# Substitutions in an antibody Fv against a bacterial DUF2635 domain-containing protein

Target, a bacterial DUF2635 domain-containing protein: MSDTMFVKPSRAGLIVRDPTTKEPVPDEGRDVPRNSFWTRRLTGGDVVTAPRPETATAQPSAASAKAVRGNK

Starting Fv, numbered sequentially along each chain: VH: EVQLVQSGAEVKKPGASVKVSCKASGYDLFDYETHWVRQAPGQGLEWIGGILPVLNKLFYRRKFQGRVTMTADTSTSTVYMELSSLRSEDTAVYYCARNYYDDLEFDYWGQGTLVTVSS VL: DVQVTQSPSSLSASVGDRVTITCRSSESISGSNGYDYLSWYLHKPGKAPQLLIYEASNLESGVPDRFSGSGSGTDFTLTISSLQPEDFATYYCQQDHRNRHTFGQGTKVEIK

Backbone model:
């Protein structure tokens, strides 16, 4: 029902980028639009839903130890 | 095998429109960006814009905004670029190129389509 | 728009020579994620451009290892360690920061 959902990468080191900004989803997750793109990432197992952190501040995550390109 | 095959050469008069097709095979067009790049005679490569079909998201270079329209037909695995109000300086080879949505480089390109604009 | 400028515009070289081409952007194209938004392409007349290097320094699959890329921020270099007959072509750098694409003016590598 919400216009957004909170997601994070399904595993450590997996890079999943916003298709508009090309910035990666932080390891702790962020809110994304509930649209066909993100639903396909959720169904395909690249992201999972997660509880939103209780903090009021979201910080950019550090780069993963090793970047992994998505499926082509 | 990944392949992009473009429609054939076109000759147009100033003020007309041209619509170039780019048919993709070997991958699902829906999850890839398809971009258009042109090269006028004696010039370098110039990015025009792109489309991401899964979101119907358009990326137009500012100088082409208002003259370019990009569409995708996933049932035929084809992307189209239409350029209107043609001028002689639009004479160029037009390439389509793909980009995985999670990447920014263009890894596969079409063969090019020569569009000639002359009186 | 971010502009990229290549140097030189052309060069003459012999088979076996080491060739270096530079690309400078008008602003930093390194992202907070550590991504360098710079790619290199080879282009021959009558053919489509071919990707050589992505993310400034990563060699595309199937590209010979005589090609290498380096740099970050605003200054980038493509190097061909030992020029081969098939390497006579025009080379382009491309910035792609924020999914906005700009190509350099090109560097033509000609046989001496």
């Amino acid at each position: 029902m919400s216009d957004t959902m909170f997601v994070k990468p399904s595993r450590a080191g997996l890079i999943v980028r916003d298709p508009t900004t090309k910035e990666p989803v932080p390891d702790e997750g962020r809110d994304v639009p509930r649209n066909s793109f993100w639903t396909r990432r959720l169904t395909g197992g690249d992201v999972v839903t997660a509880p939103r952190p209780e903090t009021a501040t979201a910080q950019p995550s550090a780069a993963s130890a090793k970047a992994v390109r998505g499926n082509k | 095998e990944v392949q992009l095959v473009q429609s054939g050469a076109e000759v147009k008069k100033p003020g007309a429109s041209v619509k170039v097709s780019c048919k993709a095979s070997g991958y699902d067009l829906f999850d890839y960006e398809t971009h258009w790049v042109r090269q006028a005679p004696g010039q370098g490569l110039e990015w025009i814009g792109g489309i991401l079909p899964v979101l119907n998201k358009l990326f137009y270079r500012r100088k082409f905004q208002g003259r370019v329209t990009m569409t995708a037909d996933t049932s035929t695995s084809t992307v189209y670029m239409e350029l209107s109000s043609l001028r002689s300086e639009d004479t160029a080879v037009y390439y389509c190129a793909r980009n995985y949505y999670d990447d920014l480089e263009f890894d596969y390109w079409g063969q090019g389509t020569l569009v000639t604009v002359s009186s | 728009d971010v502009q990229v400028t290549q140097s030189p515009s052309s060069l003459s070289a012999s088979v076996g020579d080491r060739v270096t081409i530079t690309c400078r952007s008008s602003e930093s194209i390194s992202g907070s994620n550590g991504y360098d938004y710079l790619s290199w392409y080879l282009h021959k007349p009558g053919k489509a451009p071919q990707l050589l290097i992505y993310e400034a320094s990563n060699l595309e699959s199937g590209v010979p290892d005589r090609f290498s890329g380096s740099g970050s921020g605003t200054d980038f270099t493509l190097t061909i360690s030992s020029l081969q007959p098939e390497d006579f072509a025009t080379y382009y750098c491309q910035q792609d920061h924020r999914n906005r694409h700009t190509f350099g003016q090109g560097t033509k590598v000609e046989i001496k």

All structures and binding effects described here were predicted by computation, not observed in experiments.

## 1. VH E33→D

VH E33, in CDR-H1, formed a salt bridge with target K22. The E33→D form was predicted to grip the target less tightly and was discarded. It could not be placed reliably on the target. Aspartate retained the charge, so its shorter reach may have been the problem.

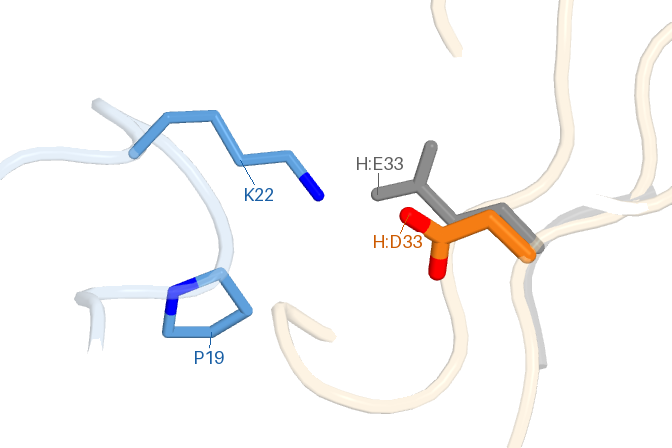
VH E33→D overlaid on the parent pose, with the old side chain gray, the new one orange, and target P19 and K22 blue. In every panel, a dashed line is a polar contact in that particular model; the text goes by what most predictions agree on, which may be fewer bonds.

## 2. VH D31→N

VH D31, in CDR-H1, made salt bridges with target R40 and R41. The computed effect of D31→N on binding was negative, so aspartate stayed. No dependable complex emerged. Asparagine is similar in size but uncharged, suggesting that these arginines needed an acidic partner.

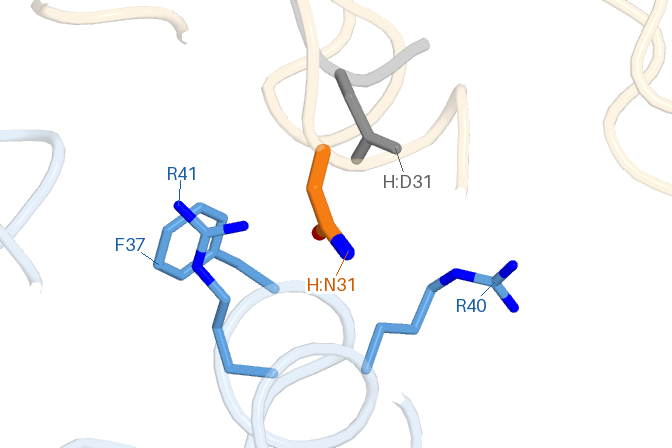
VH D31→N beside target F37, R40 and R41.

## 3. VH D107→E

VH D107, in CDR-H3, formed a salt bridge with target K72. The D107→E substitution was roughly neutral for predicted affinity and was not kept. The longer acid paired with target R69 instead. VH Y101 gained packing against target V16, while it and VH D102 lost hydrogen bonds, and these changes may have balanced out.

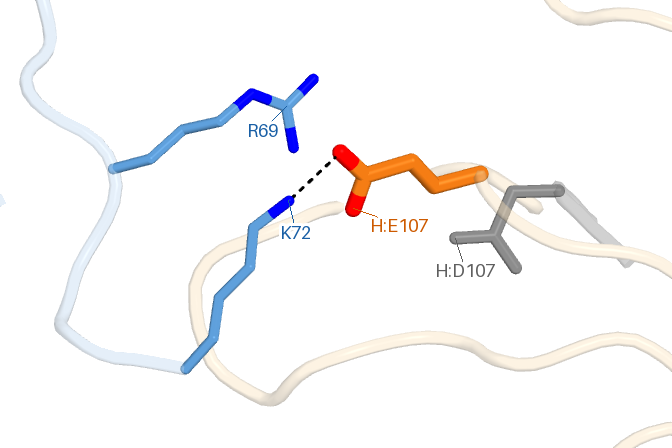
VH D107→E with target R69 and K72.

## 4. VH N99→E

VH N99, in CDR-H3, only grazed target K22. The N99→E candidate was predicted to come out about level with the parent sequence, which was retained. Glutamate made a salt bridge with that lysine, perhaps adding little because VH E33 already paired with it.

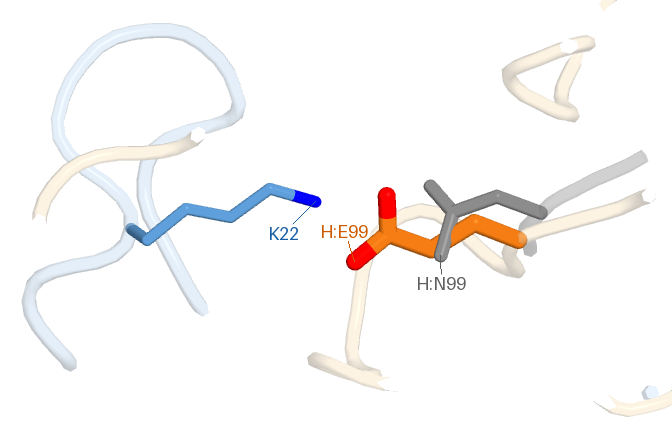
VH N99→E near target K22.

## 5. VL N33→S

VL N33, in CDR-L1, rested against target P24. The expected effect of N33→S was neither stronger nor weaker binding, and asparagine stayed. Serine lay against the same proline, apparently an adequate replacement in this parent sequence.

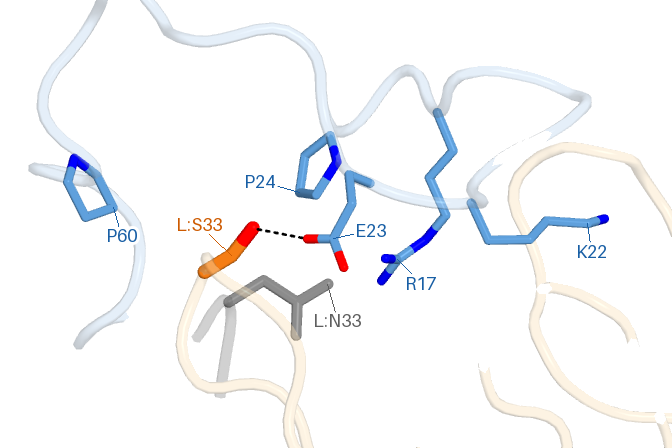
VL N33→S among target R17, K22, E23, P24 and P60.

## 6. VH L55→T

VH L55, in CDR-H2, packed against target P19, N35 and F37. The L55→T form was modelled as holding the target less tightly and was dropped. Its position on the target was uncertain. Shorter, more polar threonine probably covered this largely hydrophobic patch less well.

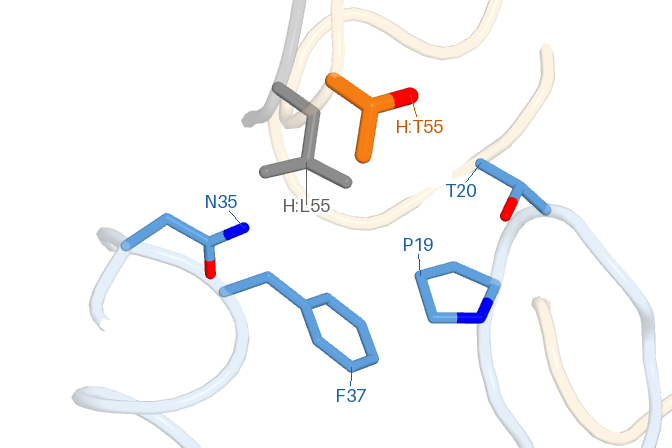
VH L55→T beside target P19, T20, N35 and F37.

## 7. VH Y101→E

VH Y101, in CDR-H3, lay against target F37 and R41, and hydrogen-bonded to R41 and, through its backbone, to target K22. The predicted effect of Y101→E on binding was negative, so tyrosine remained. No reliable binding geometry was found. An acid, even near arginine, presumably could not replace the ring's packing.

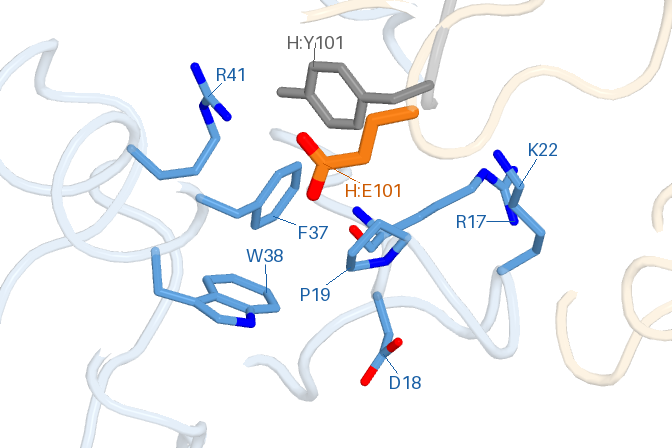
VH Y101→E overlaid on the parent pose, with target residues including K22, F37, W38 and R41.

## 8. VH D103→S

VH D103, in CDR-H3, formed salt bridges with target R69 and K72, packed against the former, and made a backbone hydrogen bond to target K22. The D103→S substitution enhanced predicted affinity and entered the parent sequence.

Serine merely brushed target R17 and K22, and VH Y101 and D102 lost hydrogen bonds to target K22 and R17, respectively. These contacts did not explain the gain. Possibly, removing a charge eased repulsion within a loop that also carried VH D102, E105 and D107.

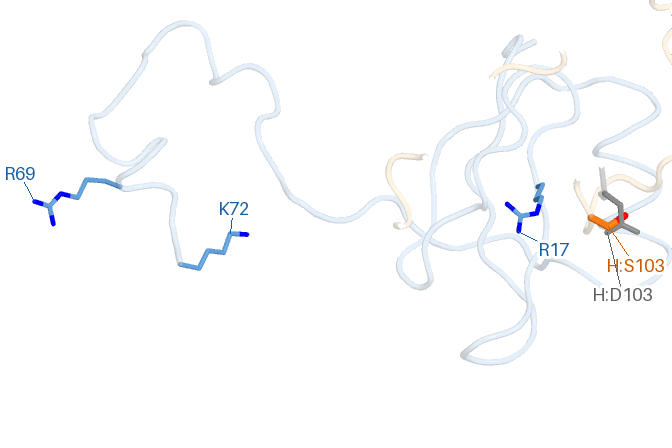
VH D103→S with target R17, R69 and K72.

## 9. VL N33→D

VL N33 still sat against target P24. The N33→D candidate was predicted to fall behind the parent sequence and was set aside. Aspartate formed a salt bridge with target R17, which lost its pairing with VL E55 and its packing with VH L104. The new acid may have drawn the arginine from better partners, outweighing new contacts between VL Y37 and that arginine and between VH E105 and target K72.

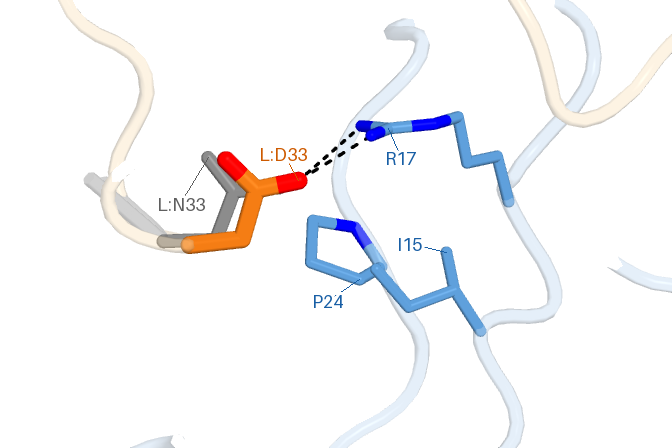
VL N33→D near target I15, R17 and P24, with the parent overlaid on the new pose.

## 10. VL Y37→F

VL Y37, in CDR-L1, hydrogen-bonded to target E23. Y37→F was expected to leave binding about as strong as before and was not adopted. Without the hydroxyl, the ring packed against target K22 instead. Added packing of VH Y101 with target D46 and VL Y35 with target P24 may have offset the lost bond.

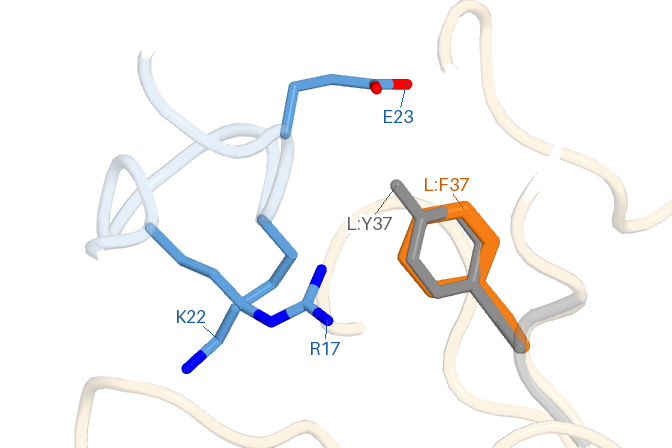
VL Y37→F near target R17, K22 and E23, with the parent overlaid on the new pose.

## 11. VH E33→F

VH E33 still formed its salt bridge with target K22. The E33→F form was predicted to grip about as tightly, and glutamate stayed. Phenylalanine hardly met target P19 and K22, but VL D96 paired with the lysine, and VL N99 hydrogen-bonded to the backbone of target P19 and T20. The original bridge thus seemed replaceable when VL compensated, which may not have happened with E33→D.

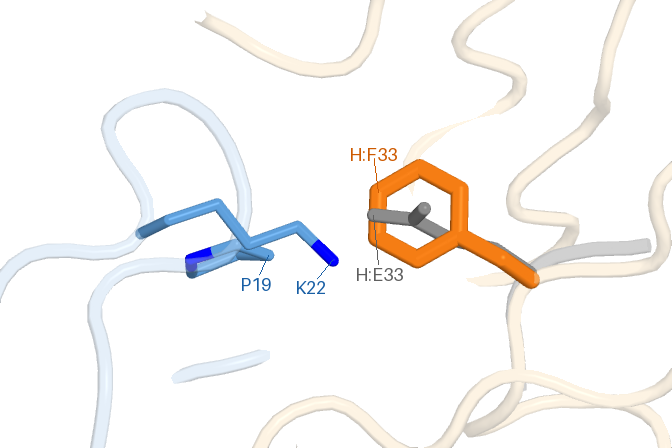
VH E33→F beside target P19 and K22.

## 12. VH F30→L

VH F30, in CDR-H1, leaned on target R40. The computed effect of F30→L on binding was positive, and this candidate became the parent sequence. Leucine packed against the same arginine, while VL S32 lost its hydrogen bond to target E23. The contacts left the gain unexplained, although leucine may have fitted the arginine's aliphatic stem better.

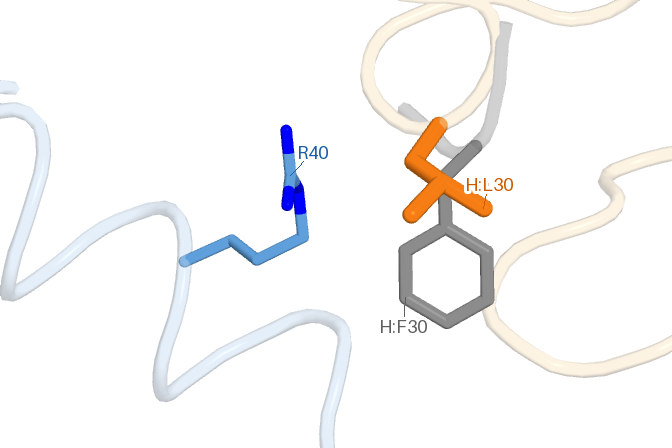
VH F30→L at target R40, with the parent overlaid on the new pose.

## 13. VL N33→S

VL N33 now made only glancing contact with target R17, P24 and A63. Here the N33→S substitution reduced predicted affinity and was rejected. Serine and VL Y35 packed against target P24, while VH D102 and VL S32 regained hydrogen bonds to the target's R17 backbone and E23, respectively. These gains did not account for the decline. The contrast with candidate 5 suggested that the effect depended on the surrounding sequence.

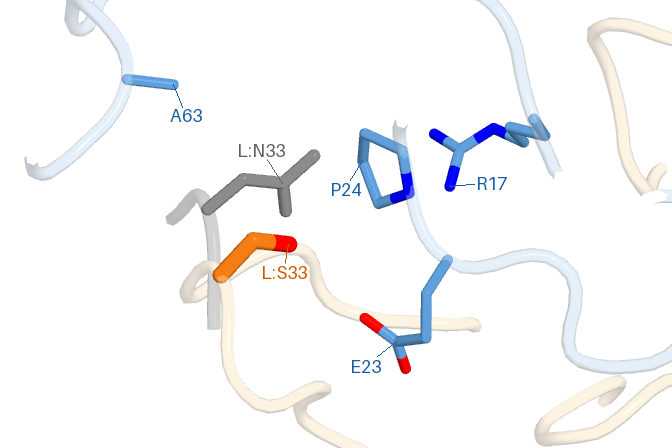
VL N33→S among target R17, E23, P24 and A63.

## 14. VL N33→D

VL N33 again started in light contact with target R17, P24 and A63. The N33→D candidate was predicted to come out behind the parent sequence, so asparagine remained. Aspartate formed a salt bridge with target R17, and the same hydrogen bonds returned as in candidate 13. Unlike in candidate 9, the arginine lost no partners, so displacement could not explain both results. Extra negative charge may simply have suited this site poorly.

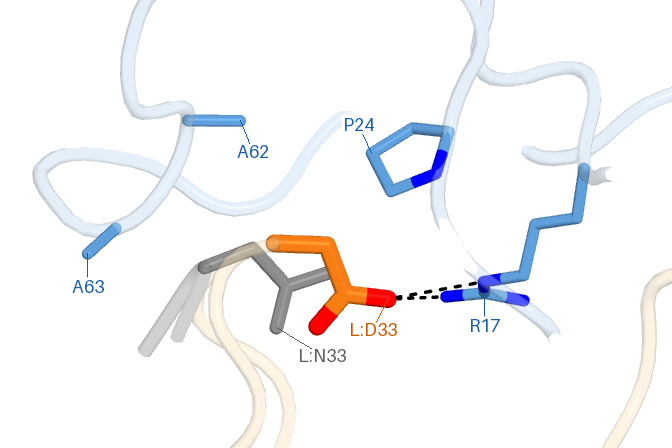
VL N33→D among target R17, P24, A62 and A63.

## 15. VH S103→G

VH S103 now hydrogen-bonded to target R69. The predicted effect of S103→G was much stronger binding, and the substitution was kept. Glycine itself scarcely touched target R17 and R69. However, VH Y101 gained a backbone-to-backbone hydrogen bond with target R17, and VH D102 gained a salt bridge with target R69. Glycine's small size and backbone freedom probably let its neighbours settle against the target.

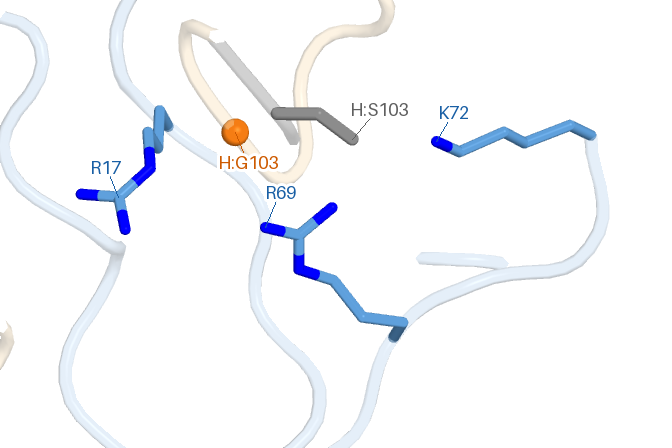
VH S103→G with target R17, R69 and K72.

## Resulting design and target preferences

The best design, candidate 15, carried VH F30→L and VH D103→G, the latter reached through serine. It was predicted to bind far better than the starting Fv, with a confidently modelled interface.

Final sequence: VH: EVQLVQSGAEVKKPGASVKVSCKASGYDLLDYETHWVRQAPGQGLEWIGGILPVLNKLFYRRKFQGRVTMTADTSTSTVYMELSSLRSEDTAVYYCARNYYDGLEFDYWGQGTLVTVSS VL: DVQVTQSPSSLSASVGDRVTITCRSSESISGSNGYDYLSWYLHKPGKAPQLLIYEASNLESGVPDRFSGSGSGTDFTLTISSLQPEDFATYYCQQDHRNRHTFGQGTKVEIK

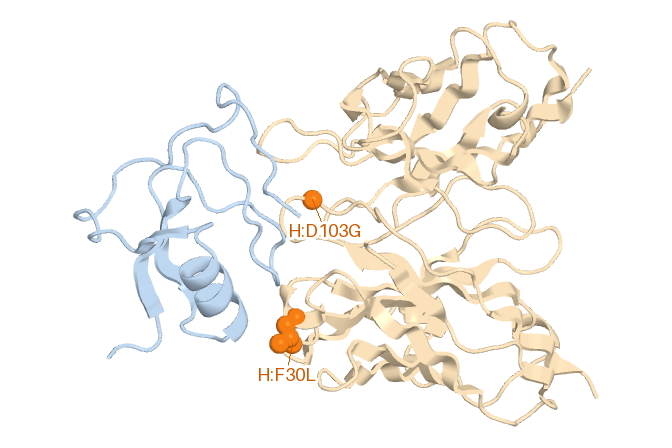
The final complex, with the target pale blue, the binder pale orange, and the changed residues VH L30 and G103 as orange spheres.

The predictions favored well-placed acids against this basic surface. VH D28 and D31 met the helical target R40, with D31 also reaching target R41. VH D102, E105 and D107 engaged the target loop bearing R69 and K72, and VL E55 paired with target R17 and R69. Of these acids, only VH D31 was tested by removing its charge.

They also favored hydrophobic and aromatic cover around target F37, from leucine at VH 55 and tyrosine at VH 101, along with leucine at VH 30 against target R40. At VH 103, glycine was preferred over serine, and serine over aspartate, apparently because loop fit mattered more than direct contacts.

The predictions argued against neutralizing VH D31, shortening VH E33 to aspartate, putting smaller polar residues at VH 55 or 101, and replacing VL N33 with aspartate or, in the later parent sequence, serine. Adding a salt bridge was not enough by itself to improve predicted binding.